# Changes to an antibody Fv against PurS

The surface this antibody covers on PurS, a phosphoribosylformylglycinamidine synthase subunit from Desulfurococcaceae, consists mostly of two loops and the adjoining strands. It mixes hydrophobic side chains with lysines and arginines.

Target sequence: MLYQVEVIISLKKGIRDPEAETIHKHLILRKGFDSIKSVRAGKYLLFSVDTDSPEKALEIVKTMCEKLRIYNPVIHDIEVRLSG

Starting Fv: VH: QVQLLESGGKLVKPGGSLRLSCAASGFTFEDDLMIWIRQAPGKGLEWISYINDDGDLIIYADSLMGRFTISRDNAKNSLYLQMNSLRTEDTAVYYCARMDFSTDDDESYGPGIDHWGQGTLVTVSS VL: DIVMTQSPLSLPVTPGEPASISCRSSQSLQDIFGLNLLEWYLQKPGQSPQLLIYLASNRFSGVPDRFSGSGSGTDFTLKISRVEAEDAGVYYCMQIADPHWTFGGGTKVEIK

Structure prediction before any mutation:
């Protein structure tokens, strides 16, 4: 059965985020949306997992992310969740 | 003013053990990634280990072969390096360092090792 | 581990002249955001190392604008536009792209 698993990878607080800086300082603020005080960008990955249960789908994706090192644990945050 | 002060470096015989300490002040120690780096006399820099804020991420250089253990005591603002089975090639100045993850709004500037102690000399010799 | 290769090993420089230091990595230092996880450090004679550049090209606070970092992927360069006497020392590149951090072998800059 196919289950959808979301992975969100973002930069930890304190890490320079050039994409978010560009969006905030060079677009949002230049267009007068001064009440928007910060922007953070992330990478969204949606996996379709063929397995027996949603719990197994989560485990498979968590294990894959750790083993393949698709994120850097020093500078990245990672969130893994079912999409439905 | 951030300060890192290493201590415990001394002359030890091969096969011996030694515990290094690093006293931290002037910053919120519990928020930062803490690091040990060494430099043998006349040689380059070698990373040893790091430990994150709550201690659930600890990584060691493979060359240490499990002989060293990093730890931290956030209540005492202290970082430690327990060194066992010491060898002559472990002779070095050992630096305590930090990677700062704090930020002002819009002024993030990590990741970088922005503060280093003055180092403590460990000599391993008969 | 990622091998970091610096060149040259020694760089004598006349004050006021430019200097350029190369750092190569055995694999890409880019993360999934395209950030280059490469840093430059200076160790002046008798001192602890100090951070100059993070994320390949960002000057750390208080670092003079004569220092600039560039490059991406596996090839990186530190440039000093006009070398001053206080710039003497050993320059190291370091990668944090892999959980096992590695330094380059260093480039000794000497003032002639």

All structures here are modelled, and every gain, loss or tie in binding is a computational estimate rather than a measurement. Numbering runs sequentially along each chain, without an antibody numbering scheme. Antibody residues are labelled heavy-chain or light-chain, and all others belong to the target.

Initially, heavy-chain CDR-H3 lies along the loop from Lys12 to Arg16, both chains meet the loop around Val74, and light-chain CDR-L1 covers the strands bearing Ile9, Lys43 and His76. Each mutant is built on and compared with the reference, meaning the best design so far.

## Heavy-chain T103P

From what the model says, T103P likely has no real effect on binding. Heavy-chain Thr103 in CDR-H3 only grazes Gly14, while proline rests against Lys13. The position seems peripheral enough to accept a rigid residue without benefiting, and threonine stays.

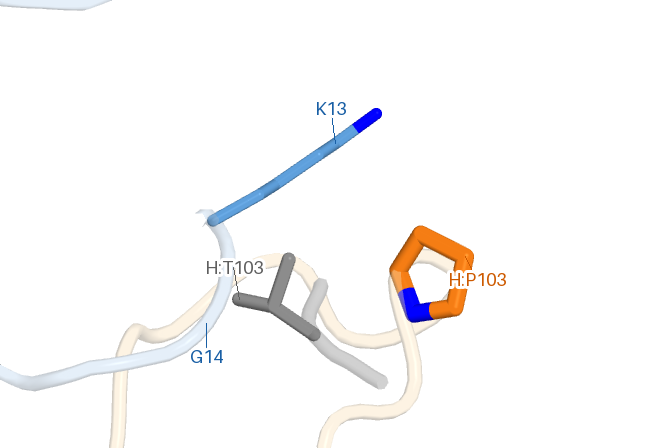
Heavy-chain T103P near Lys13 and Gly14, with the old side chain gray, the new one orange and target residues blue. Only one of the repeated predictions is pictured each time, with dashes for its possible hydrogen bonds; a bond that most other predictions lack is treated as absent in the text.

## Heavy-chain S108T/P111L

If S108T/P111L is applied, predicted binding goes down. Heavy-chain Leu111 keeps the proline's contacts with Ile15 and Ile75, but heavy-chain Thr108 gives up the serine's contact with Gly14. Heavy-chain Gly110 also loses its backbone hydrogen bond to Gly14, and heavy-chain Phe101 leaves Ile15. Either removing the proline or adding a branched side chain could be reshaping CDR-H3.

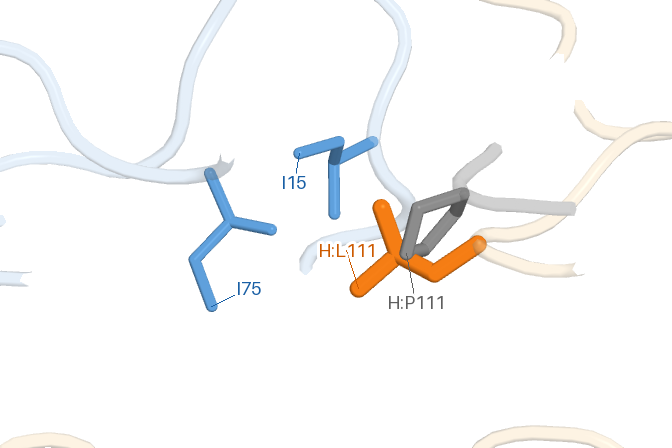
Heavy-chain P111L with Ile15 and Ile75.

## Light-chain D31M

The D31M mutant is predicted to bind far less strongly than the reference. Light-chain Asp31 in CDR-L1 sits against His76 and hydrogen bonds to it. Methionine cannot replace that bond and lies against Arg69 and Asn72 instead. Heavy-chain Phe101 also loses Lys12, and heavy-chain Gly110 its bond to Gly14, suggesting that the aspartate helps position the whole Fv.

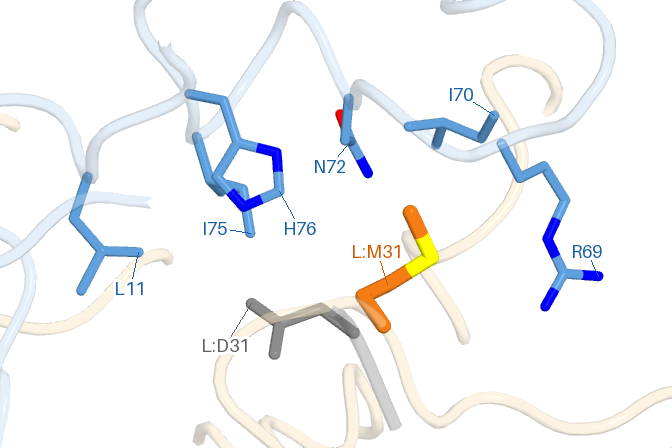
Light-chain D31M among residues including Arg69, Asn72 and His76.

## Heavy-chain Y109E

According to the model, Y109E likely enhances binding. Tyrosine and glutamate both barely reach Gly14 from CDR-H3, so direct contact does not explain the gain. Elsewhere, heavy-chain Asp106 gains a hydrogen bond to His24 and heavy-chain Leu57 reaches Val74. The glutamate may shift the loop or complement the nearby basic residues. This mutant becomes the reference.

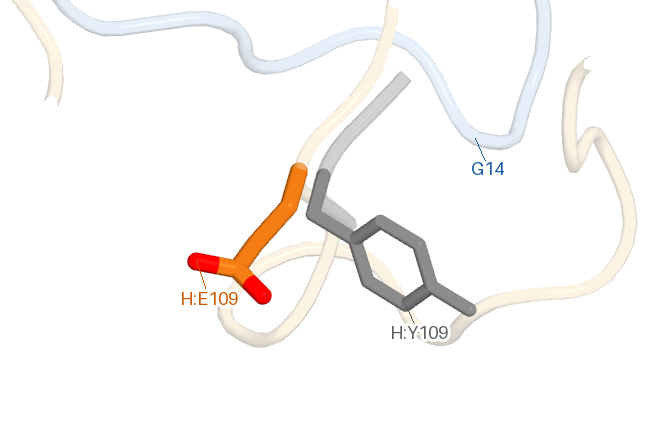
Heavy-chain Y109E beside Gly14.

## Heavy-chain M99F

With M99F applied, binding is expected to fall. Heavy-chain Met99, at the base of CDR-H3, hardly touches Val74, whereas phenylalanine packs against it. Heavy-chain Leu33 also gains Val74, but heavy-chain Leu57 and Phe101 lose it, and the His24 bond breaks. Despite new contacts at Gly14 and Arg16, the ring seems to disrupt more useful packing than it adds.

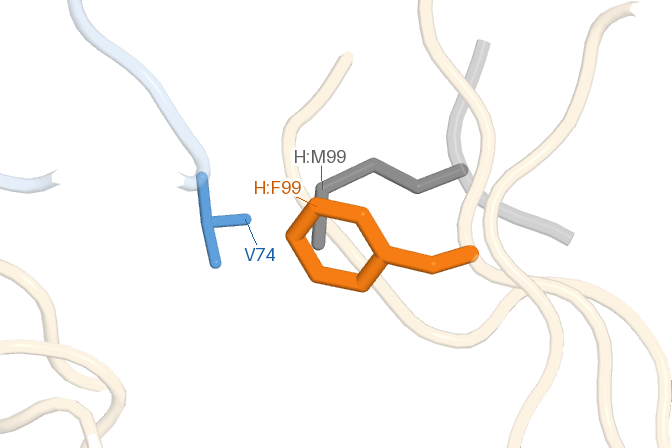
Heavy-chain M99F beside Val74.

## Heavy-chain S102E with light-chain A97Q

This pair is predicted to bind less strongly than the reference. Heavy-chain Ser102 brushes Lys13, yet glutamate finds no stable partner there. Light-chain Gln97 in CDR-L3 stays as marginal to Asn72 as alanine. Heavy-chain Asp106 loses both His24 and Lys25, though which change is responsible is unclear. Placing an acid near a lysine evidently does not guarantee a salt bridge.

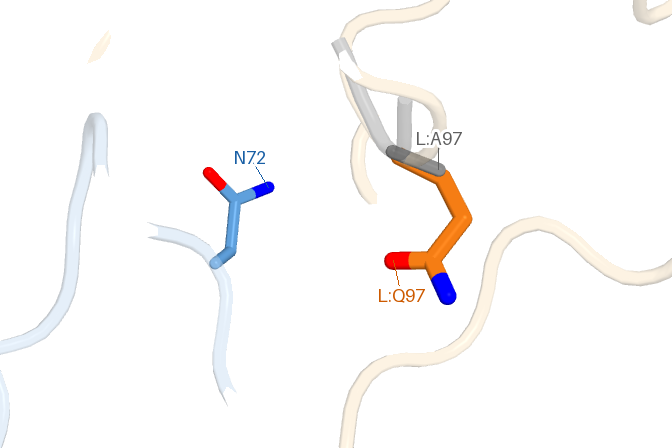
Light-chain A97Q beside Asn72.

## Heavy-chain D100R with light-chain F33D

The model indicates that these changes likely diminish binding sharply. Light-chain Phe33 in CDR-L1 covers Ile9, Ser10, Leu11, Gly42, Lys43 and His76. Aspartate keeps Leu11 and hydrogen bonds to His76, but abandons the rest. Heavy-chain Arg100 loses the aspartate's faint contact with Gly14, and the CDR-H3 bonds to Gly14 and His24 disappear. Losing the ring and adding positive charge near a basic loop could both contribute.

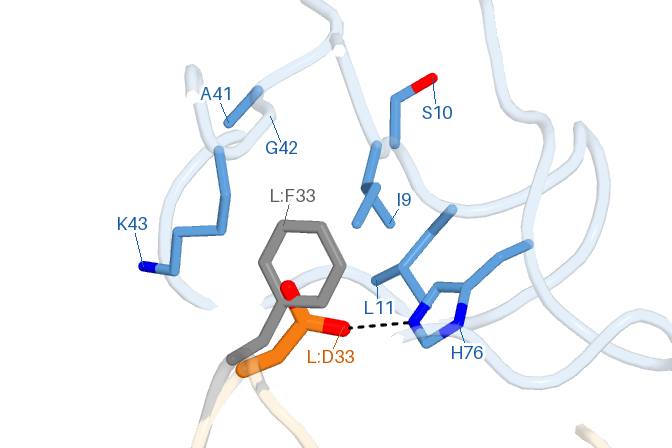
Light-chain F33D with the patch around Ile9, Leu11, Lys43 and His76.

## Light-chain D98G/P99E

Applying D98G/P99E raises predicted binding. In CDR-L3, light-chain Asp98 has no lasting target contact and light-chain Pro99 leans on Arg69. Both replacements only skim Arg69, but the backbone of light-chain Ala97 now hydrogen bonds to it, and heavy-chain Leu33 gains Val74. A more flexible loop may permit that bond, with glutamate keeping negative charge nearby. Neither change is tested alone, and both join Y109E in the reference.

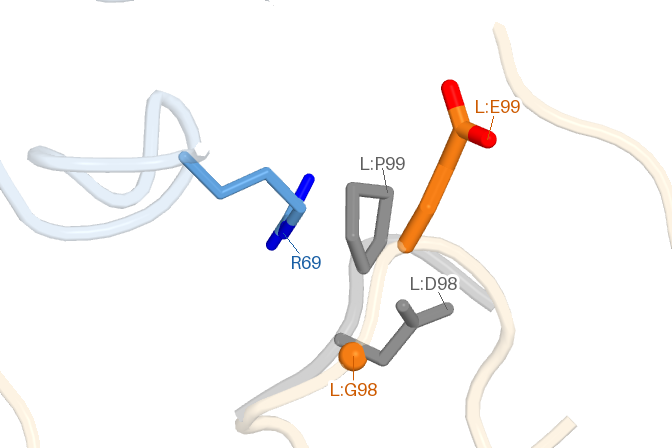
Light-chain D98G/P99E beside Arg69.

## Heavy-chain M99L/F101L

The M99L/F101L mutant is expected to bind more weakly than the reference. Heavy-chain Phe101 spans Lys12, Ile15 and Val74, linking the target's two loops, while leucine reaches only Ile15. Heavy-chain Leu99 remains as marginal to Val74 as methionine. Heavy-chain Thr103 picks up Lys13, but heavy-chain Leu57 loses Val74 and the His24 bond goes. The lost span is a plausible cause, though not isolated here.

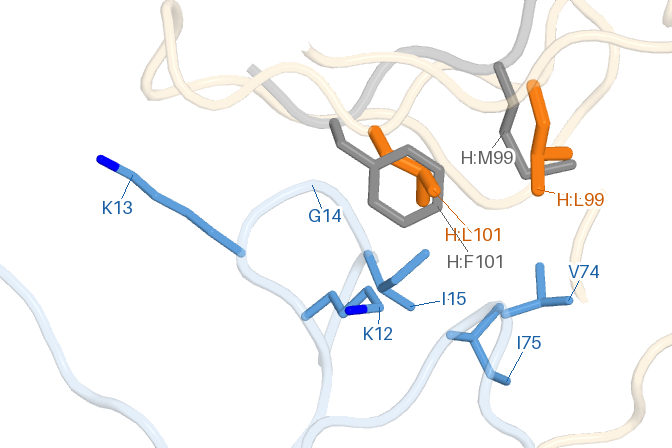
Heavy-chain M99L/F101L with residues including Lys12, Ile15 and Val74.

## Heavy-chain S108T with light-chain L35R

Going by the model, this combination likely weakens binding a great deal. Light-chain Leu35 in CDR-L1 packs against Leu11 and Pro18, whereas arginine only skirts them, Arg16 and Asp17. A charge is probably a poor match for that hydrophobic spot. Heavy-chain Thr108 drops the serine's contacts with Gly14 and Ile15, and heavy-chain Gly110 loses its backbone bonds to Gly14 and Arg16. Both S108T mutants lose the Gly14 bond, which casts suspicion on threonine too.

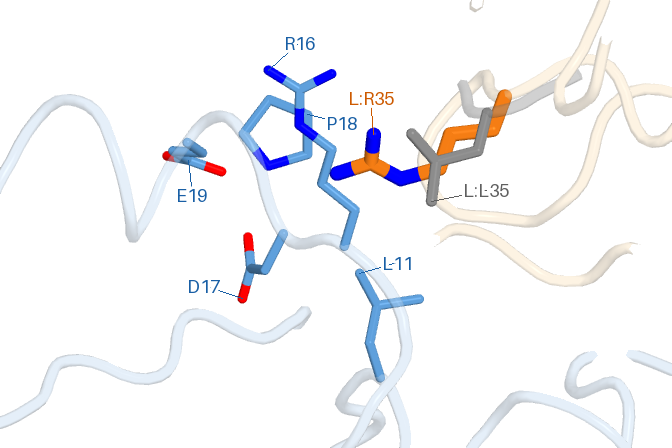
Light-chain L35R near Leu11, Arg16, Asp17 and Pro18.

## Heavy-chain F101V

If F101V is introduced, modelled binding drops. Heavy-chain Val101 retains Lys12 and gains a backbone hydrogen bond with Gly14, but no longer reaches Ile15 or Val74. Heavy-chain Ser108 adds a bond to the Lys13 backbone, while heavy-chain Leu33 loses Val74 and the His24 bond is lost. This single change suggests that extra backbone bonds do not make up for the ring's packing.

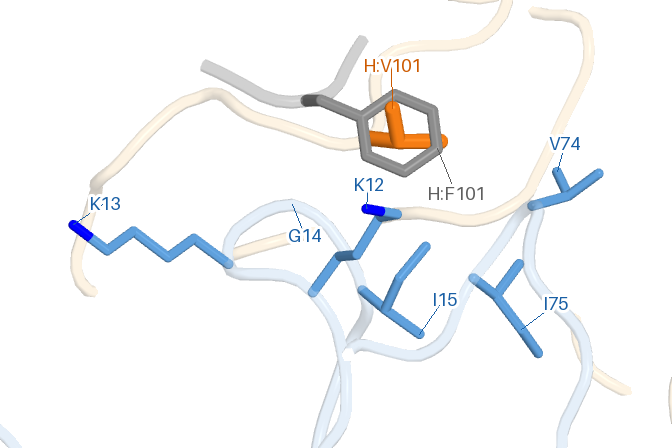
Heavy-chain F101V with residues including Lys12, Gly14, Ile15 and Val74.

## Heavy-chain L33D with light-chain F33S

Predicted binding for this mutant is weaker than for the reference. In CDR-H1, heavy-chain Asp33 gives up the leucine's contact with Val74. Light-chain Ser33 is too small to cover the phenylalanine's patch and just grazes Leu11 and His76. Light-chain Gly98 gains a backbone bond to Arg69, but the His24 bond goes and heavy-chain Phe101 leaves Lys12. Both changes remove hydrophobic packing, so either could be costly.

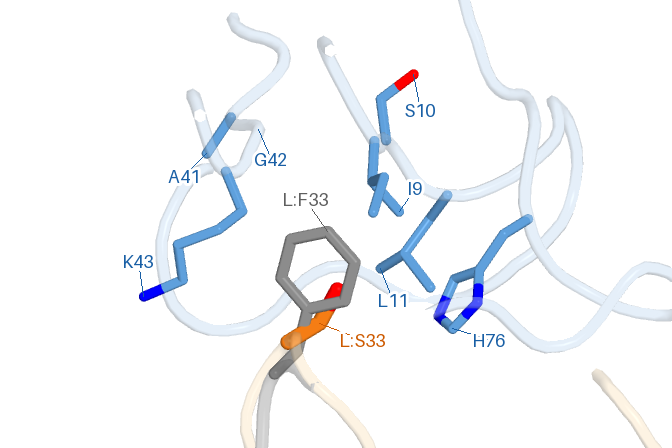
Light-chain F33S with the patch around Ile9, Leu11, Lys43 and His76.

## Light-chain L35V

From the model's estimate, L35V likely diminishes binding. Light-chain Leu35 reaches Leu11 and Pro18, but the shorter valine makes no consistent target contact, and the His24 bond also disappears. Valine is still hydrophobic, so the position appears to need length as well.

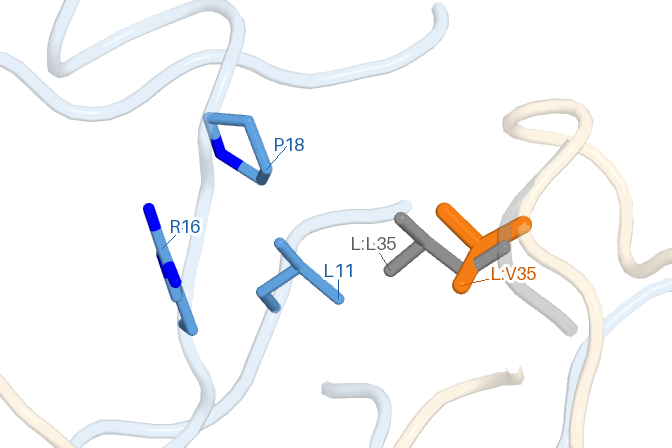
Light-chain L35V near Leu11, Arg16 and Pro18.

## Heavy-chain S108Y with light-chain N58L

With these changes applied, predicted binding stays about flat. Heavy-chain Tyr108 keeps Gly14 and Ile15 and adds Arg40, so bulk alone is unlikely to be threonine's problem there. Light-chain Leu58 in CDR-L2 lies against Arg16 as asparagine does, and light-chain Tyr54 gains a hydrogen bond to that arginine. Heavy-chain Met99 takes over Val74 from heavy-chain Phe101, and the His24 bond is lost. Gains and losses may cancel, and neither change is kept.

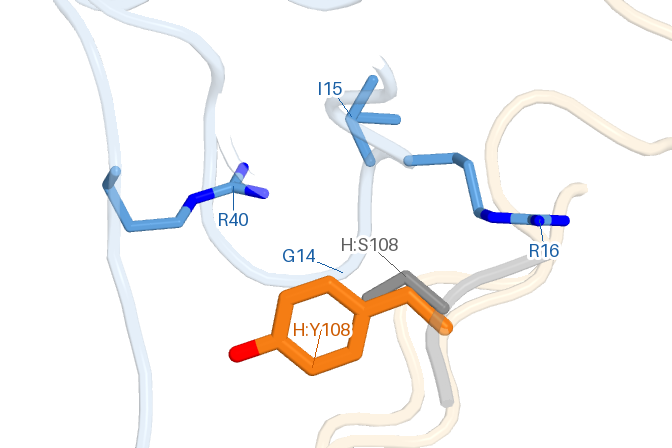
Heavy-chain S108Y with Gly14, Ile15, Arg16 and Arg40.

## Heavy-chain S102A with light-chain E99V

This mutant is computed to bind less strongly than the reference. Heavy-chain Ala102 loses the serine's slight touch on Lys13. Light-chain Val99 sits closer against Arg69 than glutamate does, but lacks the complementary charge. Heavy-chain Leu57 loses Val74, and the His24 bond breaks. Charge may matter more than packing beside Arg69, although the serine change could equally be responsible.

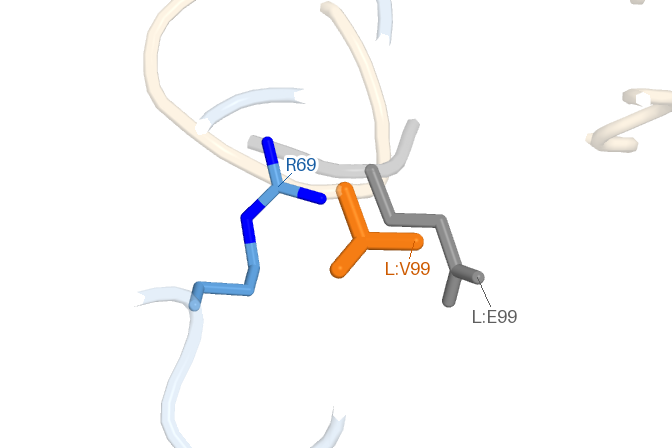
Light-chain E99V beside Arg69.

## Heavy-chain L57M

The model suggests that L57M leaves binding essentially unchanged. From CDR-H2, heavy-chain Met57 covers Pro73 and Val74 just as leucine does, and heavy-chain Asp106 gains a contact with Glu21. Either hydrophobic side chain seems able to serve here, and the reference keeps leucine.

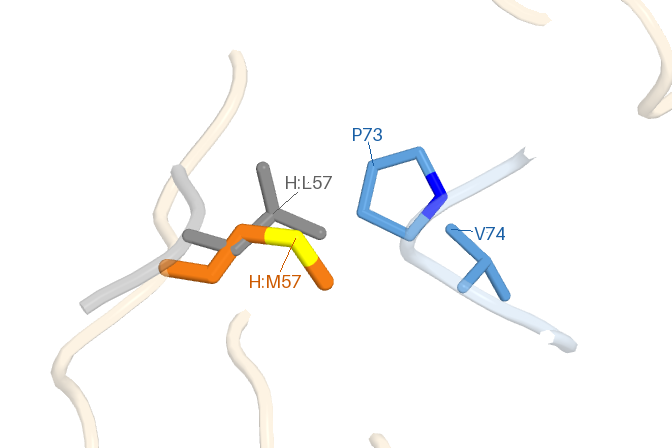
Heavy-chain L57M with Pro73 and Val74.

## Heavy-chain F101K/S102N

If F101K/S102N is applied, binding is predicted to decline. Heavy-chain Lys101 loses the ring's contacts with Lys12, Ile15 and Val74 and only brushes Lys13. Heavy-chain Asn102 trades a faint contact with Lys13 for one with Gly14, and heavy-chain Leu57 slips off Val74. Lysine probably suits neither the hydrophobic surface nor its basic rim, though the asparagine's share is unknown.

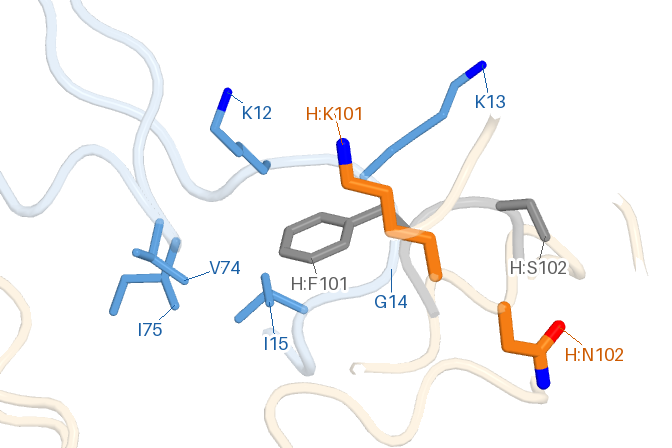
Heavy-chain F101K/S102N with residues including Lys12, Lys13, Ile15 and Val74.

## Heavy-chain L57I with light-chain I32L

This pair is expected to bind more weakly than the reference. Light-chain Leu32 preserves the isoleucine's contacts with Ile9 and Lys43. Heavy-chain Ile57, however, loses Val74 and hardly reaches Pro73, and the His24 bond is gone. Since methionine is tolerated there, branching close to the backbone may limit reach, but the light-chain change cannot be ruled out.

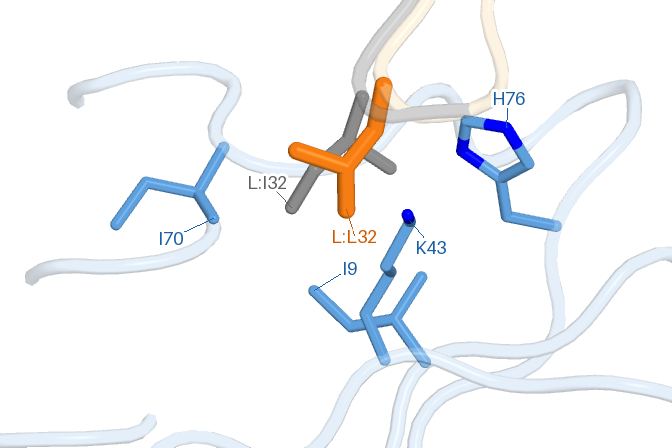
Light-chain I32L near Ile9, Lys43, Ile70 and His76.

## What PurS wants from a binder

The best design combines heavy-chain Y109E with light-chain D98G/P99E. It is predicted to bind far better than the start, with a confidently modelled interface.

Final Fv: VH: QVQLLESGGKLVKPGGSLRLSCAASGFTFEDDLMIWIRQAPGKGLEWISYINDDGDLIIYADSLMGRFTISRDNAKNSLYLQMNSLRTEDTAVYYCARMDFSTDDDESEGPGIDHWGQGTLVTVSS VL: DIVMTQSPLSLPVTPGEPASISCRSSQSLQDIFGLNLLEWYLQKPGQSPQLLIYLASNRFSGVPDRFSGSGSGTDFTLKISRVEAEDAGVYYCMQIAGEHWTFGGGTKVEIK

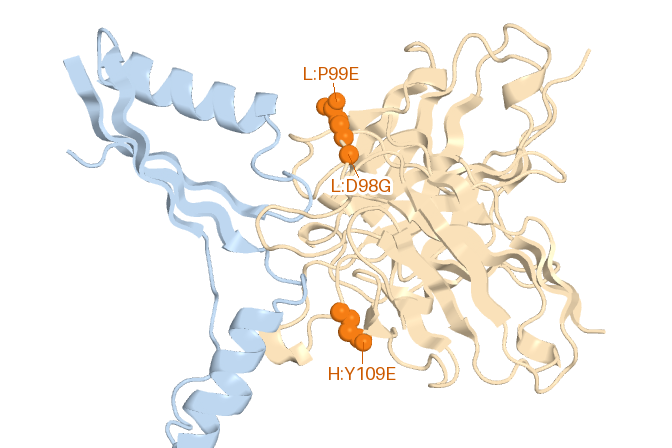
The final complex, with the target pale blue, the binder pale orange and side chains that differ from the start as orange spheres.

The predictions favor hydrophobic side chains with enough reach: heavy-chain Phe101 between Ile15 and Val74, light-chain Leu35 on Leu11 and Pro18, and leucine or methionine at heavy-chain position 57 over Pro73 and Val74. The broad contact of light-chain Phe33 also looks important, although it is only replaced alongside other changes.

Among polar contacts, they favor light-chain Asp31 on His76, along with backbone bonds from heavy-chain Gly110 to Gly14 and Arg16 and from light-chain Ala97 to Arg69. The bond from heavy-chain Asp106 to His24 is a less reliable guide, since it vanishes in a neutral mutant as well as in many weaker ones.

At the edges, the predictions favor glutamate at heavy-chain position 109 and glycine followed by glutamate in CDR-L3, though acid is not helpful everywhere. They argue against shortening the hydrophobic anchors or making them charged, crowding Val74 with another ring, and disturbing the CDR-H3 backbone where it meets Gly14.